Designing a minibinder against a DUF2344 domain-containing protein

A phenylalanine on one of the target's helices is the landmark of this site on the DUF2344 domain-containing protein from Thermacetogenium phaeum. The binder is a helical protein of 67 residues. All structures and binding effects described here come from prediction, and none from laboratory measurement.

Target sequence: MKTLPWYRLEYAKKGKARFLSHREVMTAFQRALRRAALPLAYSRGFNPRPRLSFGPSLALGVAGMKECLDVELNRVVEAEESLRILNSELPSGLEGRRLELLPPNDPGLGKIVNCAWYRVSLPLSSAGVDVFQPLLRELQDSEGNWDYRKPGDGKVYDLAAGVLECRVLADSTGIYLDFLLKIGSGEVPLRGLLEVLGERAGLPFSLLPAFVERCGIYRRVEGCLVDPFGEIKALWEEDI

Starting binder: MTEEQVKEIRDFLRDELGATEEQIDAAIEFLREYQDNNPDKEEESMAELMFMATEFLAKQLIKELKQ

At the outset, binder helices 1 and 3 both meet that landmark, target Phe19, and helix 3 continues past target Phe211. Each variant is made from and compared with the parent, the best design so far. All replacements are in the binder.

1. Q: What does p.Glu16Tyr do in helix 1? A: It comes out behind in the prediction, so the parent stays. Binder Glu16 only grazes target Arg191 and Pro209, and with tyrosine the binder has no reliable placement. A bulky ring may fit poorly at this margin.

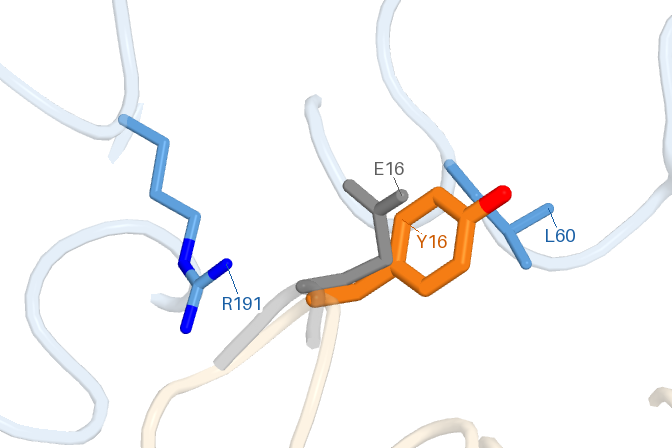
Binder p.Glu16Tyr with target Leu60 and Arg191, showing the old side chain in gray, the new in orange and target residues in blue. These views use one predicted model apiece and draw its polar contacts as dashes; the text counts only contacts that most of the models share.

2. Q: How does p.Leu61Phe fare in helix 3? A: It is predicted to boost binding and becomes the parent. The leucine rests against target Pro204 and Leu207, whereas the phenylalanine meets Pro204, Phe205 and Phe211. Its broad ring probably suits this patch of proline and aromatic side chains.

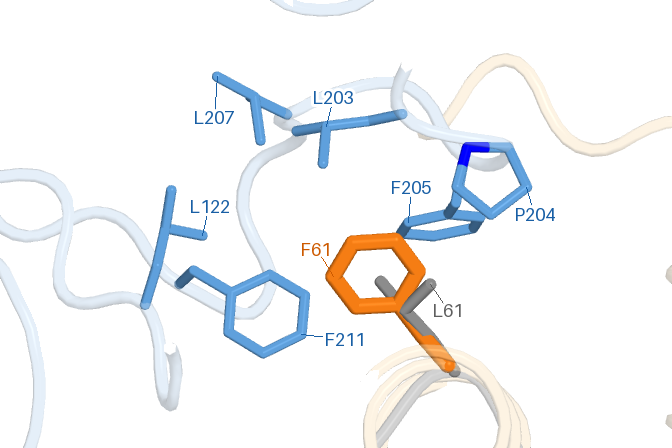
Binder p.Leu61Phe among target Pro204, Phe205, Leu207 and Phe211.

3. Q: What follows from p.Ala47Glu in helix 3? A: The result is a predicted loss, and alanine is kept. Binder Ala47 touches target Phe19, while glutamate reaches Leu20 as well. The added contact may not repay the cost of putting a charge against nonpolar side chains.

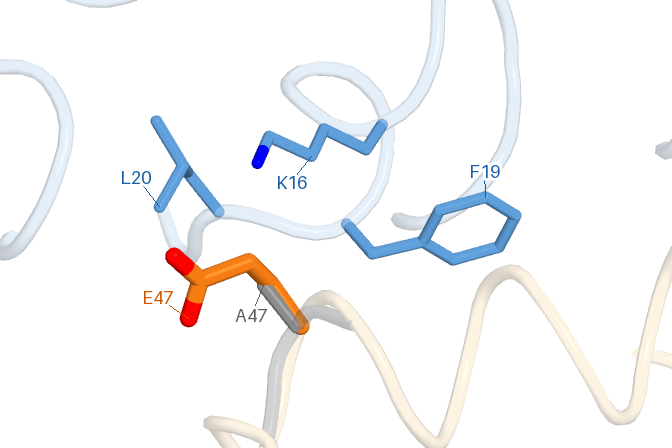
Binder p.Ala47Glu beside target Lys16, Phe19 and Leu20.

4. Q: What about p.Arg14Asp + p.Ala47Gln + p.Phe61Ile + p.Ile62Val? A: The set falls far behind in the prediction and is dropped. In the parent, binder Arg14 makes a backbone hydrogen bond to target Arg191, Ala47 touches target Phe19, and Phe61 and Ile62 cover the area around target Phe211. The variant has no dependable pose, and no single replacement can be blamed.

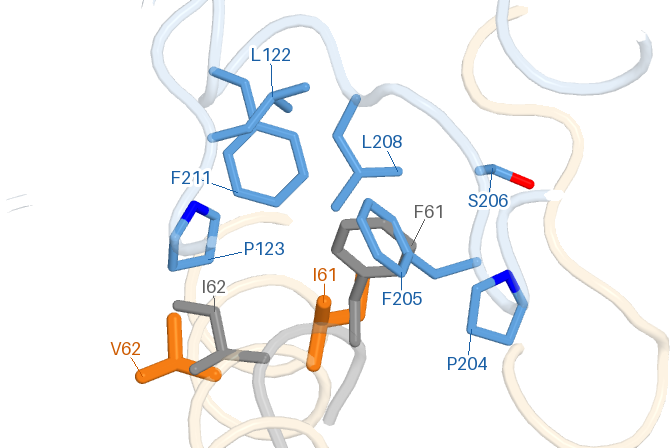
Binder p.Phe61Ile + p.Ile62Val near target Pro123, Pro204, Phe205 and Phe211.

5. Q: How does p.Leu17Ile + p.Phe51Asn + p.Ala58Val + p.Leu65Asp compare? A: It is predicted to be strongly deleterious, leaving the parent in place. The original residues lie against target Pro209, Phe19, Phe211 and Leu124, respectively, but the variant cannot be placed with confidence. Making two nonpolar contact residues polar is a plausible cause, though the effects are inseparable here.

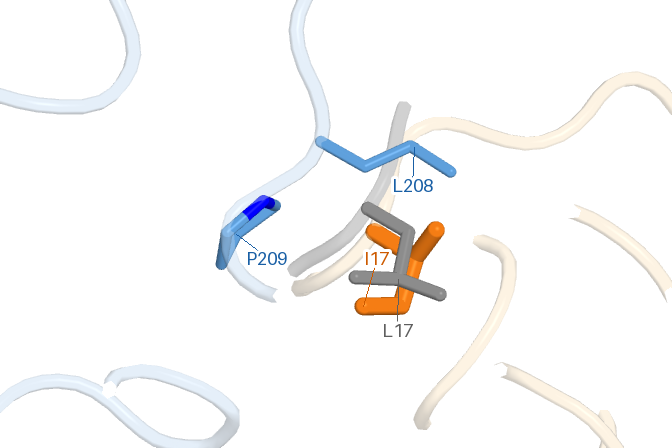
Binder p.Leu17Ile beside target Leu208 and Pro209.

6. Q: What happens with p.Leu17Met + p.Thr54Asn + p.Glu55Arg + p.Ile62Lys? A: A large predicted loss rules it out. The replacements affect contacts with target Pro209, Phe19, Ala210, Pro123 and Phe211, plus the salt bridge from binder Glu55 to target Arg18. No convincing pose emerges. Repulsion between the two arginines could contribute, but is not tested alone.

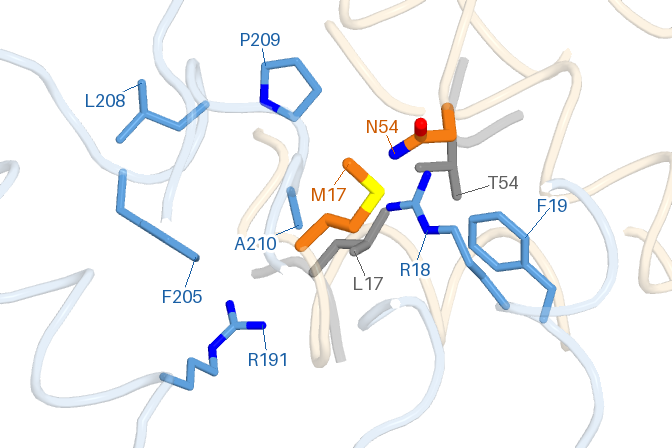
Binder p.Leu17Met + p.Thr54Asn near target Arg18, Phe19, Pro209 and Ala210.

7. Q: What is the effect of p.Phe51Ile in helix 3? A: It is predicted to diminish binding sharply and is discarded. Binder Phe51 lies across target Gly15, Lys16 and Phe19; with isoleucine, the docking becomes uncertain. Both residues are hydrophobic, so the flat ring itself seems to matter.

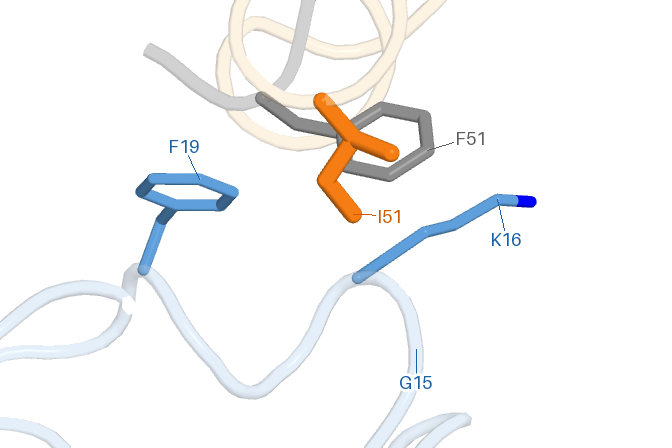
Binder p.Phe51Ile against target Gly15, Lys16 and Phe19.

8. Q: Where does p.Phe61Met stand? A: It comes out behind in the prediction, and Phe61 remains. Methionine still touches target Phe205 and Phe211 but gives up Pro204. As with the earlier leucine, a nonaromatic chain appears to cover this patch less well.

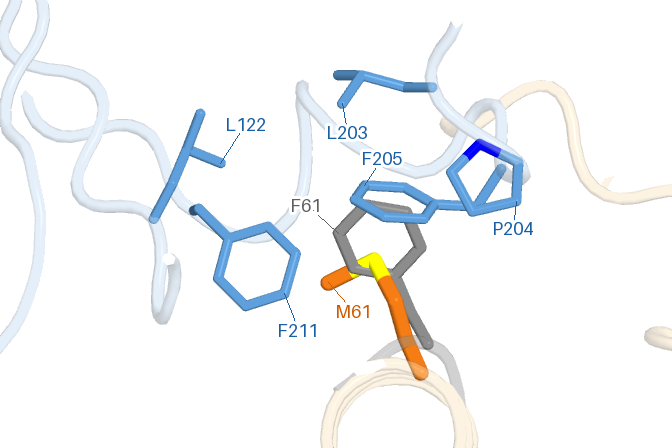
Binder p.Phe61Met among target Pro204, Phe205 and Phe211.

9. Q: What does p.Met50Leu do in helix 3? A: It is predicted to be beneficial and is carried forward. The methionine touches target Phe19 and Leu60, and the leucine only Phe19, so contacts do not explain the gain. Perhaps a less flexible nonpolar chain settles more easily here.

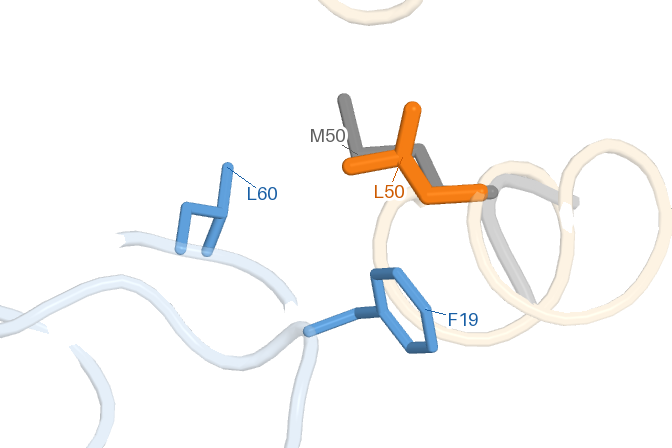
Binder p.Met50Leu beside target Phe19 and Leu60.

10. Q: How does p.Leu57Asn fare in helix 3? A: It is predicted to be very harmful, so leucine stays. Binder Leu57 merely brushes target Leu207. Asparagine makes fuller contact there, yet binder Leu17 loses touch with target Ala210. The leucine may help hold the binder's helices in position, a role poorly suited to a polar amide.

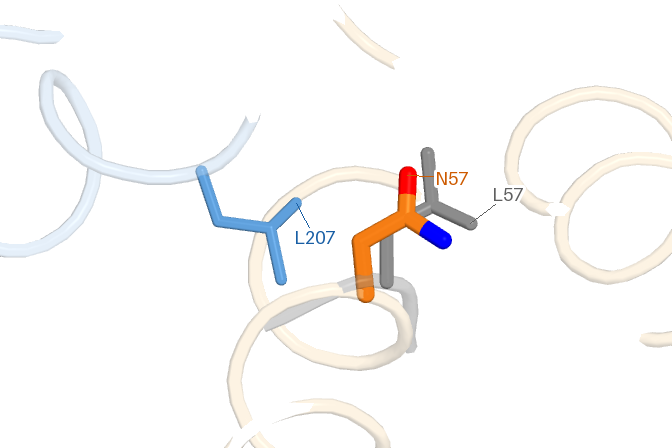
Binder p.Leu57Asn beside target Leu207.

11. Q: What follows from p.Leu50Arg? A: The variant lands far behind in the prediction, and Leu50 is retained. Arginine keeps the contact with target Phe19, hydrogen bonds to its backbone, reaches Leu60 and forms a salt bridge with target Glu24. Binder Glu16 also gains target Leu60, while binder Phe51 loses target Gly15. Burying a charge and disturbing Phe51 may outweigh the new interactions.

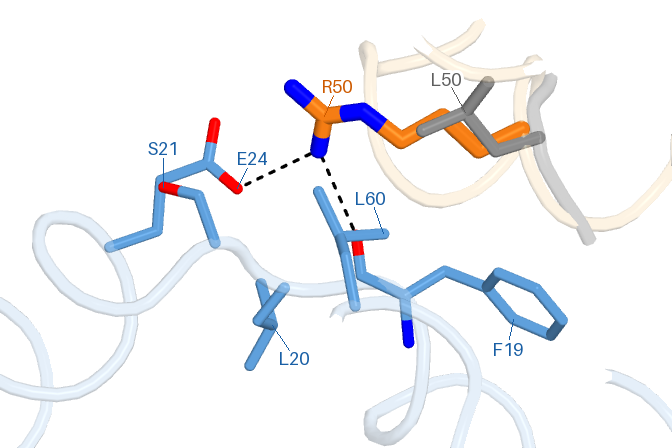
Binder p.Leu50Arg with target Phe19, Glu24 and Leu60.

12. Q: What about p.Glu16Asp + p.Leu17Ile + p.Glu48Phe + p.Glu55Gln? A: It is predicted to be highly deleterious and is set aside. In the parent, binder Glu16 and Glu48 hardly reach the target, Leu17 rests on target Pro209 and Ala210, and Glu55 pairs with target Arg18. The variant's position is unresolved. Losing that charge pair or reshaping residue 17 could matter, but neither is isolated.

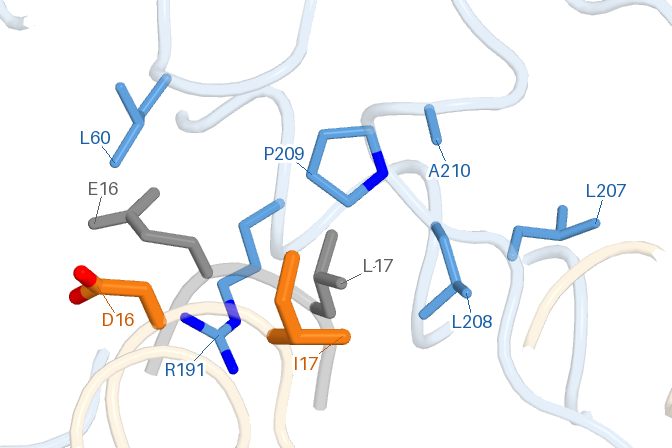
Binder p.Glu16Asp + p.Leu17Ile near target Leu60, Arg191, Pro209 and Ala210.

13. Q: What happens with p.Phe12Tyr + p.Glu16Ala + p.Phe51Tyr + p.Ala58Val? A: A predicted gain makes this the parent. Binder Tyr12 keeps the contacts with target Phe19 and Leu60 and adds a hydrogen bond to the Leu60 backbone. Binder Tyr51 still covers target Gly15, Lys16 and Phe19, Val58 still meets target Phe211, and Ala16 stays peripheral. The hydrogen bond may help, but credit belongs to the set. Val58 also appears in variant 5, so its effect cannot be read from either group.

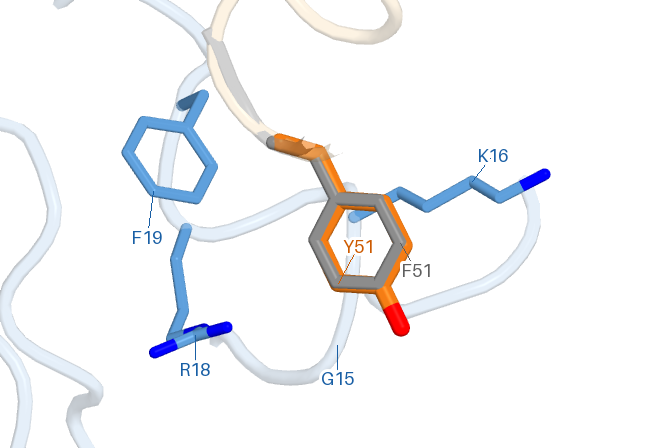
Binder p.Phe51Tyr with target Gly15, Lys16, Arg18 and Phe19.

14. Q: What is the effect of p.Met46Gln in helix 3? A: It is predicted to be neutral, and the parent stands. Neither residue contacts the target consistently, which probably explains the tolerance. Binder Ala47 loses its contact with target Leu20 at no evident cost.

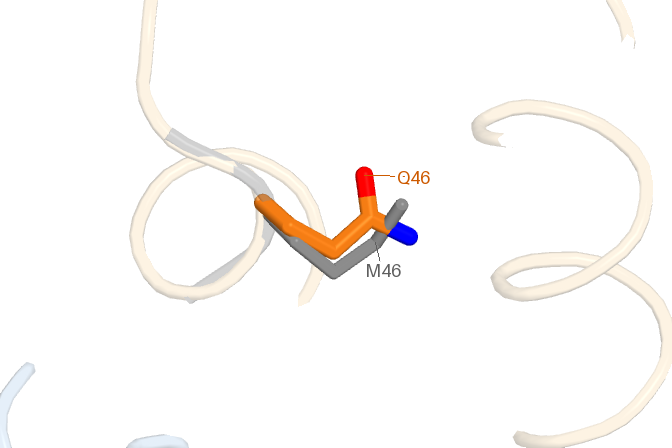
Binder p.Met46Gln, with no target residue near enough to draw.

15. Q: How does p.Ala16Gln compare? A: It is predicted to be harmless but brings no clear gain, so alanine is kept. Both residues only skim target Arg191 and Pro209. This margin seems to accept small or flexible side chains more readily than the earlier tyrosine.

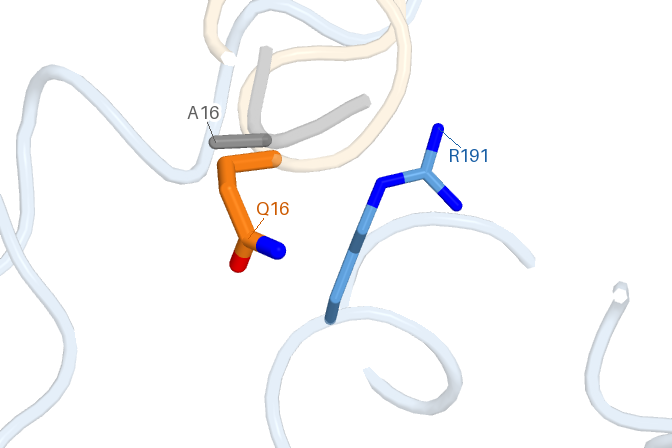
Binder p.Ala16Gln near target Arg191.

The best design is variant 13, which differs from the start by p.Phe12Tyr + p.Glu16Ala + p.Met50Leu + p.Phe51Tyr + p.Ala58Val + p.Leu61Phe. It comes out far ahead of the start in the prediction, with a confidently modelled interface.

Final binder: MTEEQVKEIRDYLRDALGATEEQIDAAIEFLREYQDNNPDKEEESMAELLYMATEFLVKQFIKELKQ

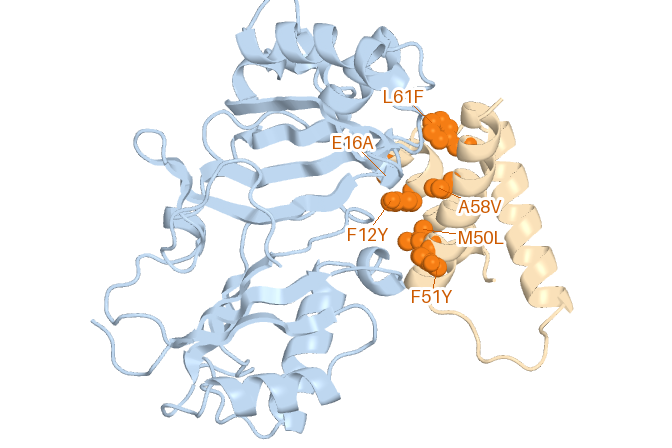
The final complex, with the target pale blue, the binder pale orange and side chains that differ from the start as orange spheres.

The predictions favor a largely nonpolar grip on two parts of this target. Around target Phe19, they favor an aromatic ring at binder position 51, leucine at 50 and alanine at 47, alongside Thr54 and a Tyr12 that hydrogen bonds to the target Leu60 backbone. Around target Pro204, Leu207 and Phe211, they favor phenylalanine at binder position 61 and leucine at 57, with Val58 alongside.

Binder Leu17, Ile62 and Leu65 extend the nonpolar surface to target Pro209, Pro123 and Leu124, respectively. Binder Glu55 pairs with target Arg18, and Asp15 makes a backbone hydrogen bond to target Arg191. None of these is tested alone.

The predictions discourage nonaromatic side chains at binder positions 51 and 61, charges at 47 and 50, asparagine at 57 and tyrosine at 16, even where such a replacement adds contacts.